Student: The target is ribosomal protein uL18 from Treponema denticola: MDKKRNDKDRKRFKRKMHIRKSIFGTAERPRMTVFRSNKRISVQVIDDVEGKTLAAVSTMEEALRSLKVNVESGAKVGEEIGKRLKEKNIDTVVFDRNGYLYHGVVKAVADGARKTGIKF

The starting design is a 68-residue minibinder: MTKKEIIDKLIEMHENLMFDMYRRFRRLLAEADDILSPKERKKIMELFIKYVNKAMDTMDDIIDIIEQ

Structure prediction before any mutation:
Amino acid sequence: MDKKRNDKDRKRFKRKMHIRKSIFGTAERPRMTVFRSNKRISVQVIDDVEGKTLAAVSTMEEALRSLKVNVESGAKVGEEIGKRLKEKNIDTVVFDRNGYLYHGVVKAVADGARKTGIKF
Amino acid sequence: MTKKEIIDKLIEMHENLMFDMYRRFRRLLAEADDILSPKERKKIMELFIKYVNKAMDTMDDIIDIIEQ
């Protein structure tokens, strides 16, 4: 019941908002988005229906500030977001690459999360 | 309020605004699908990502000043 309703609501929402080629997250399969700058990596996992962030990791955080913007640090960020998702009983996400290349740091974040058991 | 508390609040504010702005921006571009070409949307998205990247580095610099 709830699964069918969520799927119907997702499709209706996408049509209403004209989101035809956009990745879209729900509470059951939220959208994992990554930004990386020259100095920092930030990840949020978002329920687009509610407009609500369910989990987040940023290398601006005190515990993670020593991490650099490289593949090794990206993997560690991915592992951390994976752990936080598991703590919230979320095991499946859809990955949003922001329309740009899936390699390097961005890929490392996804791979790190996958290592904790997160399914894409 | 401590320096740590100020930094934590700045990080929370920045991260929430940044990701919310991106979410709203994606919706706007999707609404403009019949108005903007795919090439225009790609260029606009590339520029938005550059804007976000600069904002992230700027906030990081602010935090570094406070930590000094």

How does it sit?

Tutor: Every structure and binding effect here is computed, and none of these binders has been made or tested. Two helices lie against the target's strands and neighbouring loops. On the first, F19 and Y22 cover a patch around the target's T33 and F35, while E15 hydrogen-bonds to its S42 and Q44. On the second, M56 rests on target F35, D57 holds the loop from S37 to K39, and several acidic residues pair with the target's K39, R40 and R65.

Student: What's the binding outcome of K4R with I49L?

Tutor: No meaningful shift is predicted. R4, on the first helix, keeps the salt bridge to target E62. L49, on the second, still meets the target's F35 and Y100, exchanging N98 for G99. Both edits preserve the chemistry, and the start remains the running best.

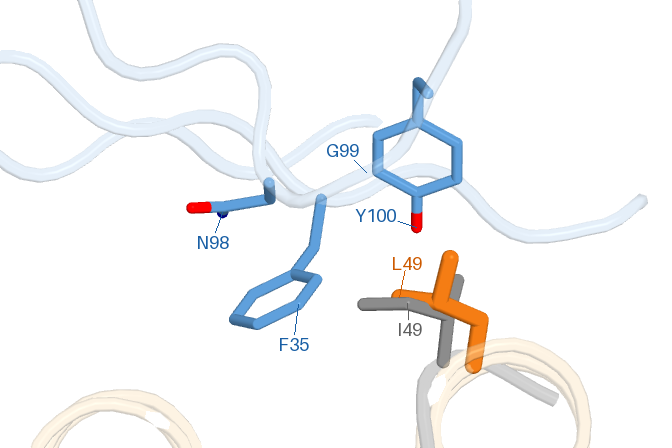
I49L beside target F35, N98, G99 and Y100, with the old side chain gray, the new one orange and the target's residues blue. Dashes in these pictures mark polar contacts in a single prediction; only those that persist from model to model count as bonds in the text.

Student: Would you expect D57F to loosen the binder's hold?

Tutor: Yes, the predicted hold loosens greatly. D57 hydrogen-bonds to target S37 and the backbone of N38 and K39. A phenyl ring cannot make those bonds and is probably too bulky here, though the variant has no reliable pose to inspect.

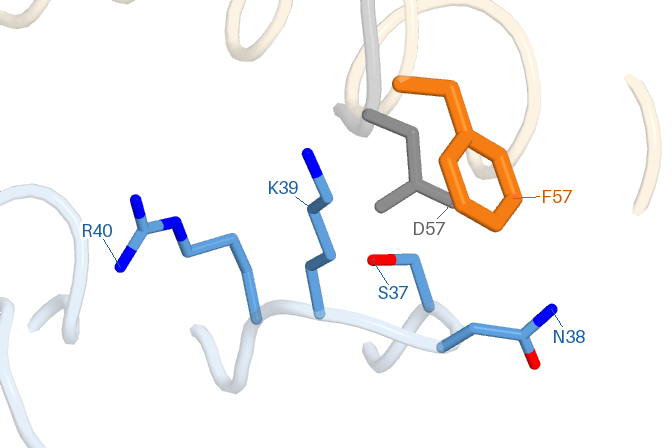
D57F at the target loop from S37 to R40.

Student: Is E46K harmful or helpful to the complex?

Tutor: Neither; it is computed as roughly neutral. This second-helix position has no consistent target contact with either charge, so the edit is set aside.

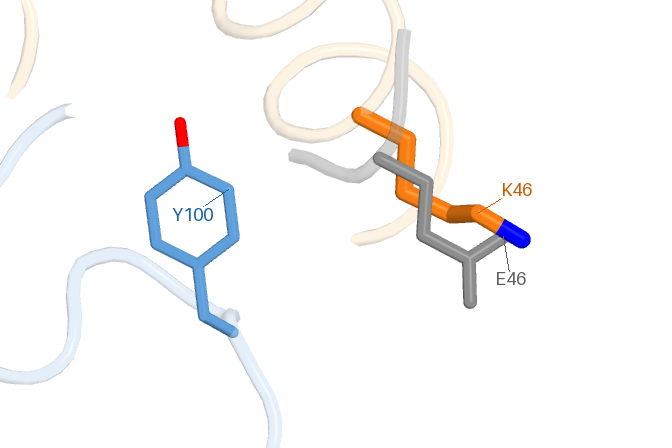
E46K shown with target Y100.

Student: If you tried E15M with R27K, what would you anticipate?

Tutor: A decline in predicted binding. M15 keeps the backbone hydrogen bond with target Q44 but loses the bond to S42, and K27 gives up a faint contact with target D48. The binder's F19 also loses target T33 and S42. The missing hydrogen bond is a plausible cause, but this design cannot separate the edits.

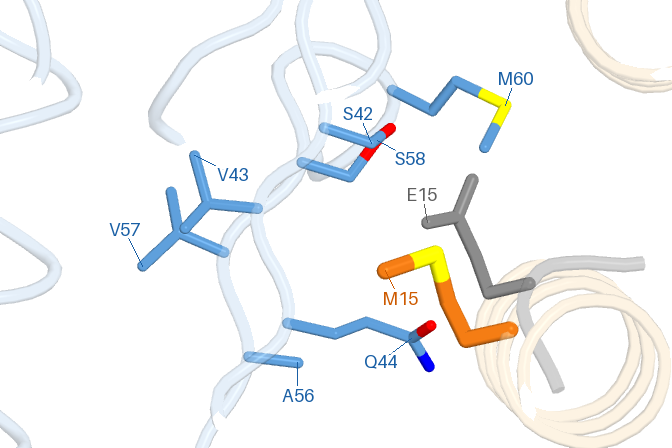
E15M among target S42, Q44, S58 and M60.

Student: Summarise the binding consequence of K4Y.

Tutor: Sharply reduced binding is predicted. Tyrosine lacks the charge to pair with target E62, and the binder no longer settles into a trustworthy pose. Since the arginine design keeps that bridge and holds level, positive charge seems to matter here.

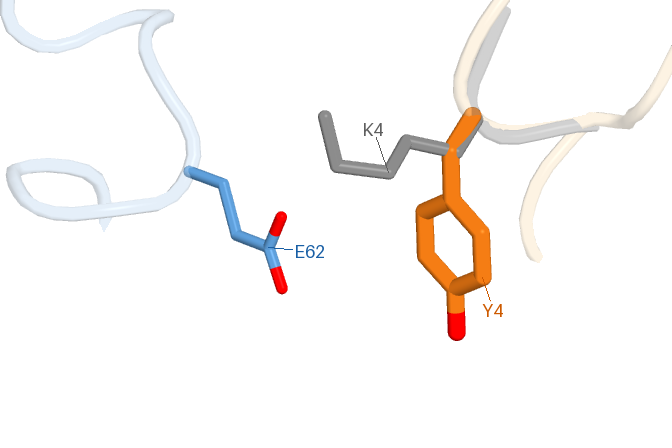
K4Y near target E62.

Student: How does N16H change binding?

Tutor: It leaves predicted binding as is. Asparagine and histidine both just graze target Q44 from the first helix, so little is at stake. The running best is still the start.

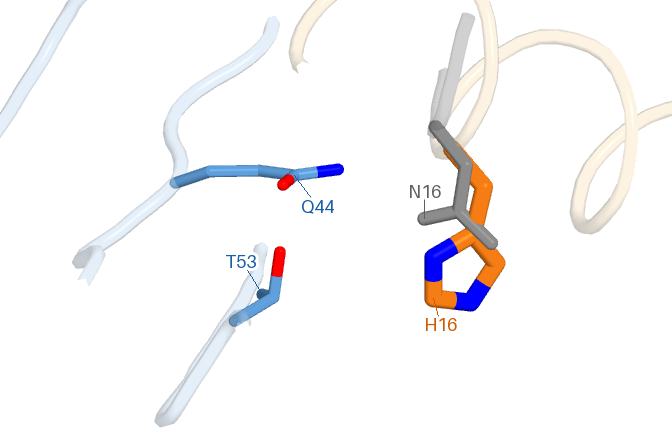
N16H with target Q44 and T53.

Student: What's the outcome of M18I?

Tutor: A predicted improvement, making this the running best. M18 lies against target F35, whereas I18 only brushes it, and the binder's Y22 gains packing against target D96. A shorter, branched side chain may let its neighbours settle better, but the contacts do not fully explain the gain.

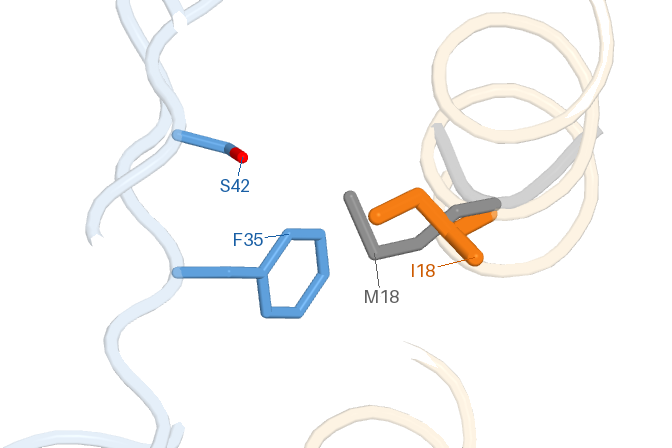
M18I beside target F35 and S42.

Student: Would E67D loosen the hold?

Tutor: No, the modelled hold is about unchanged. The shorter aspartate loses the salt bridge to target R65, which suggests that this bridge at the end of the second helix is dispensable. E67 stays.

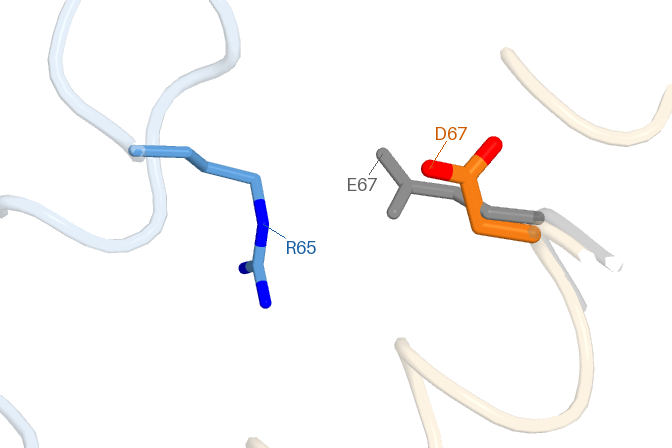
E67D and target R65.

Student: Is D34G harmful or helpful?

Tutor: Neither, by prediction. Position 34, on the first helix, has no lasting target contact before or after. Even glycine, which tends to weaken helices, makes little difference, and it is not carried forward.

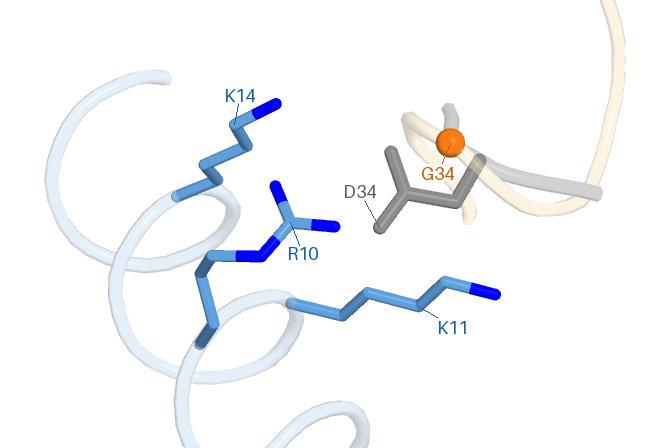
D34G shown with target R10, K11 and K14.

Student: What would you anticipate from D57E?

Tutor: A steep decline in computed binding. The charge is the same, but E57 only skims target S37 and N38, losing aspartate's hydrogen bonds to the loop. The binder's D60 also loses its bridge to target R65. Taken with D57F, this suggests the loop needs a hydrogen-bond acceptor of just the right length.

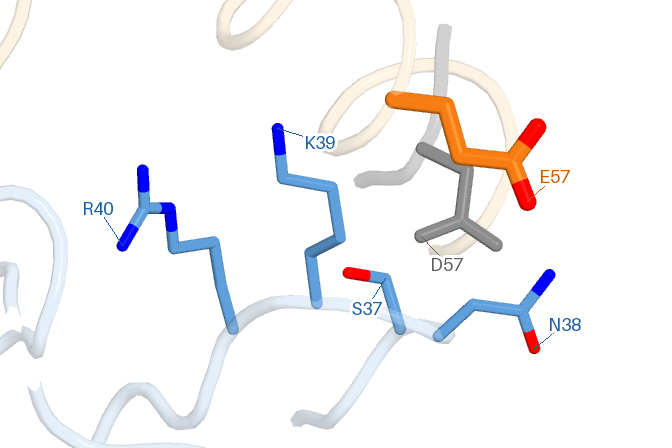
D57E against target S37, N38, K39 and R40.

Student: Summarise the consequence of M56F.

Tutor: Predicted binding is greatly reduced. Methionine lies against the target's F35, S37 and R40. Phenylalanine keeps F35 and S37 but trades R40 for S42 and M60, while the binder's E15 loses target S58. The ring finds plenty to touch, yet its rigid shape probably fits this central site less well than a flexible chain.

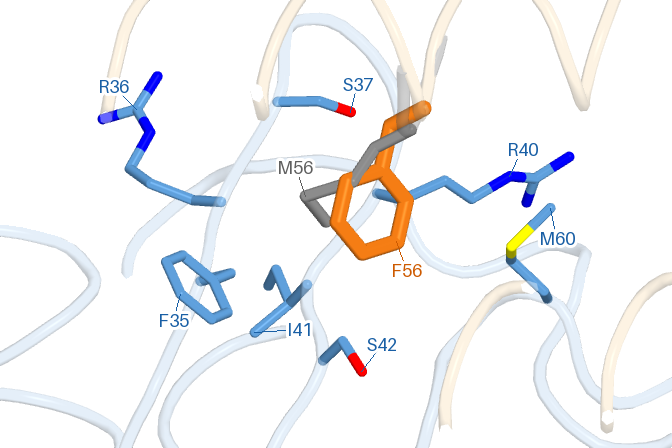
M56F among target F35, S37, R40, S42 and M60.

Student: How does I11V with E15L change binding?

Tutor: It erodes predicted binding. V11 still meets target M60, but L15 loses the hydrogen bonds to S42 and Q44, resting on S58 and M60 instead. The pose shifts, the binder's F19 loses part of its patch, and its D8 comes near the like-charged target E62. Losing glutamate is again a suspect, though valine may contribute.

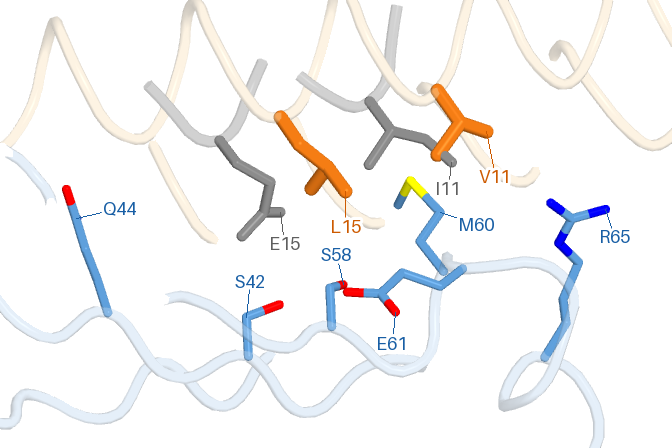
E15L and I11V with target S42, Q44, S58 and M60.

Student: What's the outcome of Y22L?

Tutor: A large predicted reduction. Tyrosine spans the target's T33, F35 and D96 and hydrogen-bonds to D96, while leucine retains only F35. Farther along the helix, K4, H14 and E15 also lose target contacts. The ring and its hydroxyl probably help position the whole helix.

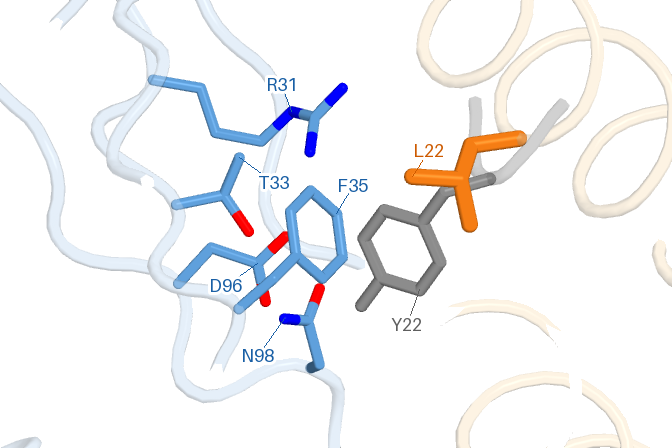
Y22L beside target T33, F35 and D96.

Student: Would you expect E15M alone to loosen the hold?

Tutor: Yes, it loosens markedly in the prediction. M15 still lies on target S58, but the hydrogen bonds to S42 and Q44 are gone, and the binder's Y22 loses its packing on target D96. With the edit isolated, the cost belongs to position 15. Every design with a hydrophobic replacement here fares worse, suggesting that this stretch of strand wants a polar partner.

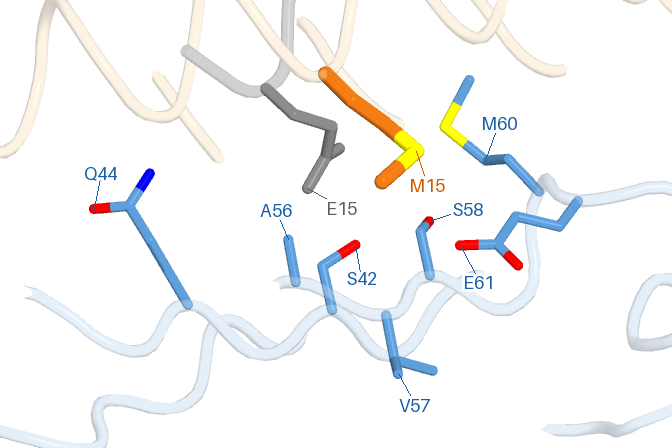
E15M with target S42, Q44, A56 and S58.

Student: Is E31A with D34G harmful or helpful?

Tutor: Neither; the pair is predicted to be roughly neutral. Neither acid has a persistent target contact to lose. A31 just brushes target H18 and G34 stays clear, so the M18I design remains the running best.

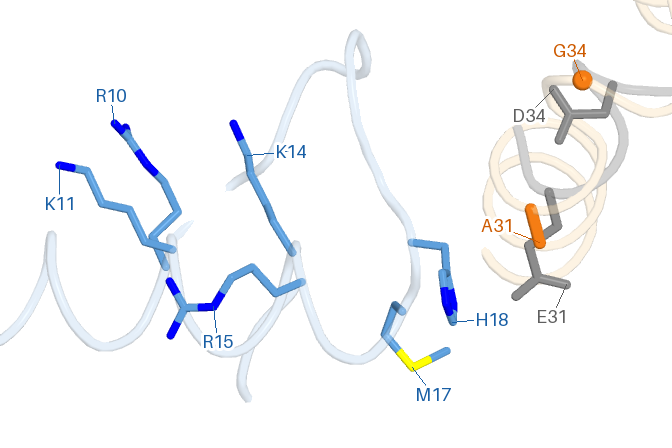
D34G and E31A shown with target K11, K14, R15 and H18.

Student: What would you anticipate from N53A?

Tutor: An improvement in predicted binding, and it joins M18I in the running best. On the second helix, N53 hydrogen-bonds to target Y100 and the backbone of R36. Alanine gives up both but stays against S37, while the binder's M56 gains target I41 and its A30 gains target H18. A small, helix-favoring residue may allow a closer fit that outweighs those bonds.

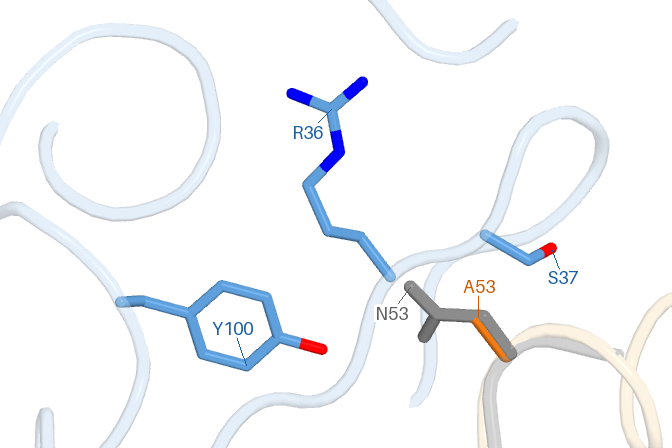
N53A beside target R36, S37 and Y100.

Student: Summarise the consequence of F19A with I65L.

Tutor: Enhanced binding is predicted, and both edits enter the running best. F19 covers the target's T33, F35, S42, V43, Q44 and I46, while A19 keeps only Q44 and I46. Position 65 stays off the target either way. Despite some losses elsewhere, the binder's E15 gains a hydrogen bond to target Q44, I18 now rests on Q44, and I11 reaches target E61. Removing the ring may let the first helix reseat, but neither edit is isolated, so neither can claim the credit.

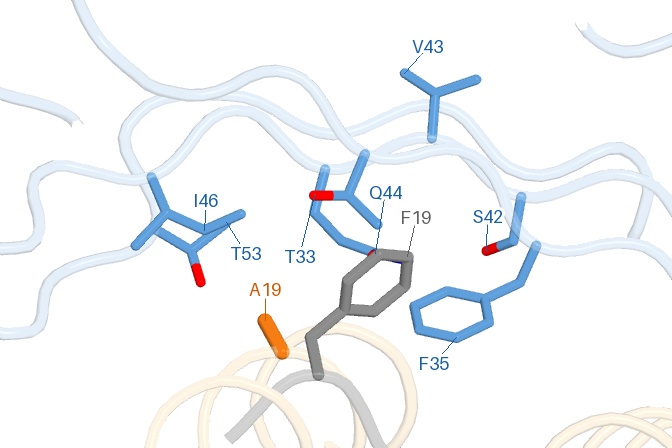
F19A over target T33, F35, S42, Q44 and I46.

Student: How does I18A change binding?

Tutor: It badly erodes predicted binding. I18 now lies against target Q44, whereas A18 loses that contact and only grazes F35. The binder's M56 also loses target I41 and S42. Since isoleucine beats methionine as well, this position seems to need hydrophobic bulk in a compact shape. I18 stays.

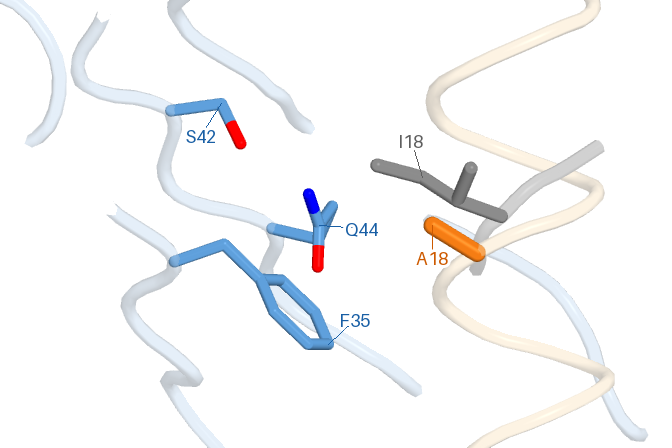
I18A with target F35, S42 and Q44.

Student: Which design is best overall?

Tutor: The one carrying M18I, F19A, N53A and I65L. Its predicted binding is far better than the start's, and its interface is modelled with confidence.

Its sequence is: MTKKEIIDKLIEMHENLIADMYRRFRRLLAEADDILSPKERKKIMELFIKYVAKAMDTMDDIIDLIEQ

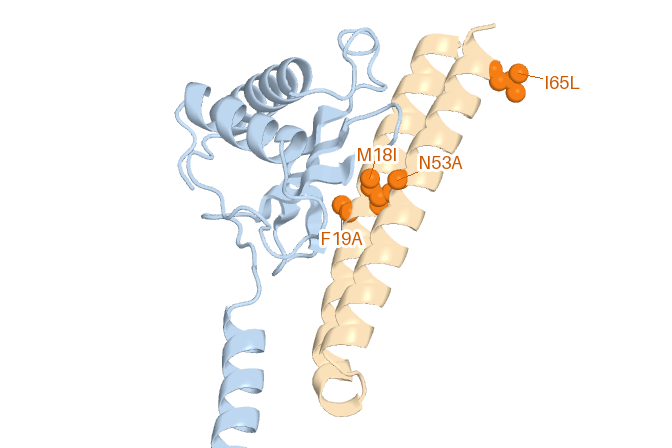
The final complex, with the target pale blue, the binder pale orange and the side chains that differ from the start as orange spheres.

Student: What does this target want from a binder?

Tutor: The predictions favor precisely fitted polar contacts around a hydrophobic centre. On the first helix, that means a positive residue at 4 for target E62, glutamate at 15 for target S42 and Q44, isoleucine at 18, and tyrosine at 22 to cover target F35 and bond to D96. On the second, they favor flexible methionine at 56, against the target's F35 and the residues after it, and short aspartate at 57 for its S37 to K39 loop. The binder's D60, D61 and D64 complement the target's K39, R40 and R65, though no edit probes them.

Alanine is favored at binder position 53 and suits 19, at least alongside I65L, so more contact is not always better. Positions 16, 31, 34, 46 and 67 tolerate the edits tried. The predictions argue against aromatic rings at 4, 56 or 57, a longer acid at 57, hydrophobic residues at 15, and shrinking 18 to alanine or 22 to leucine.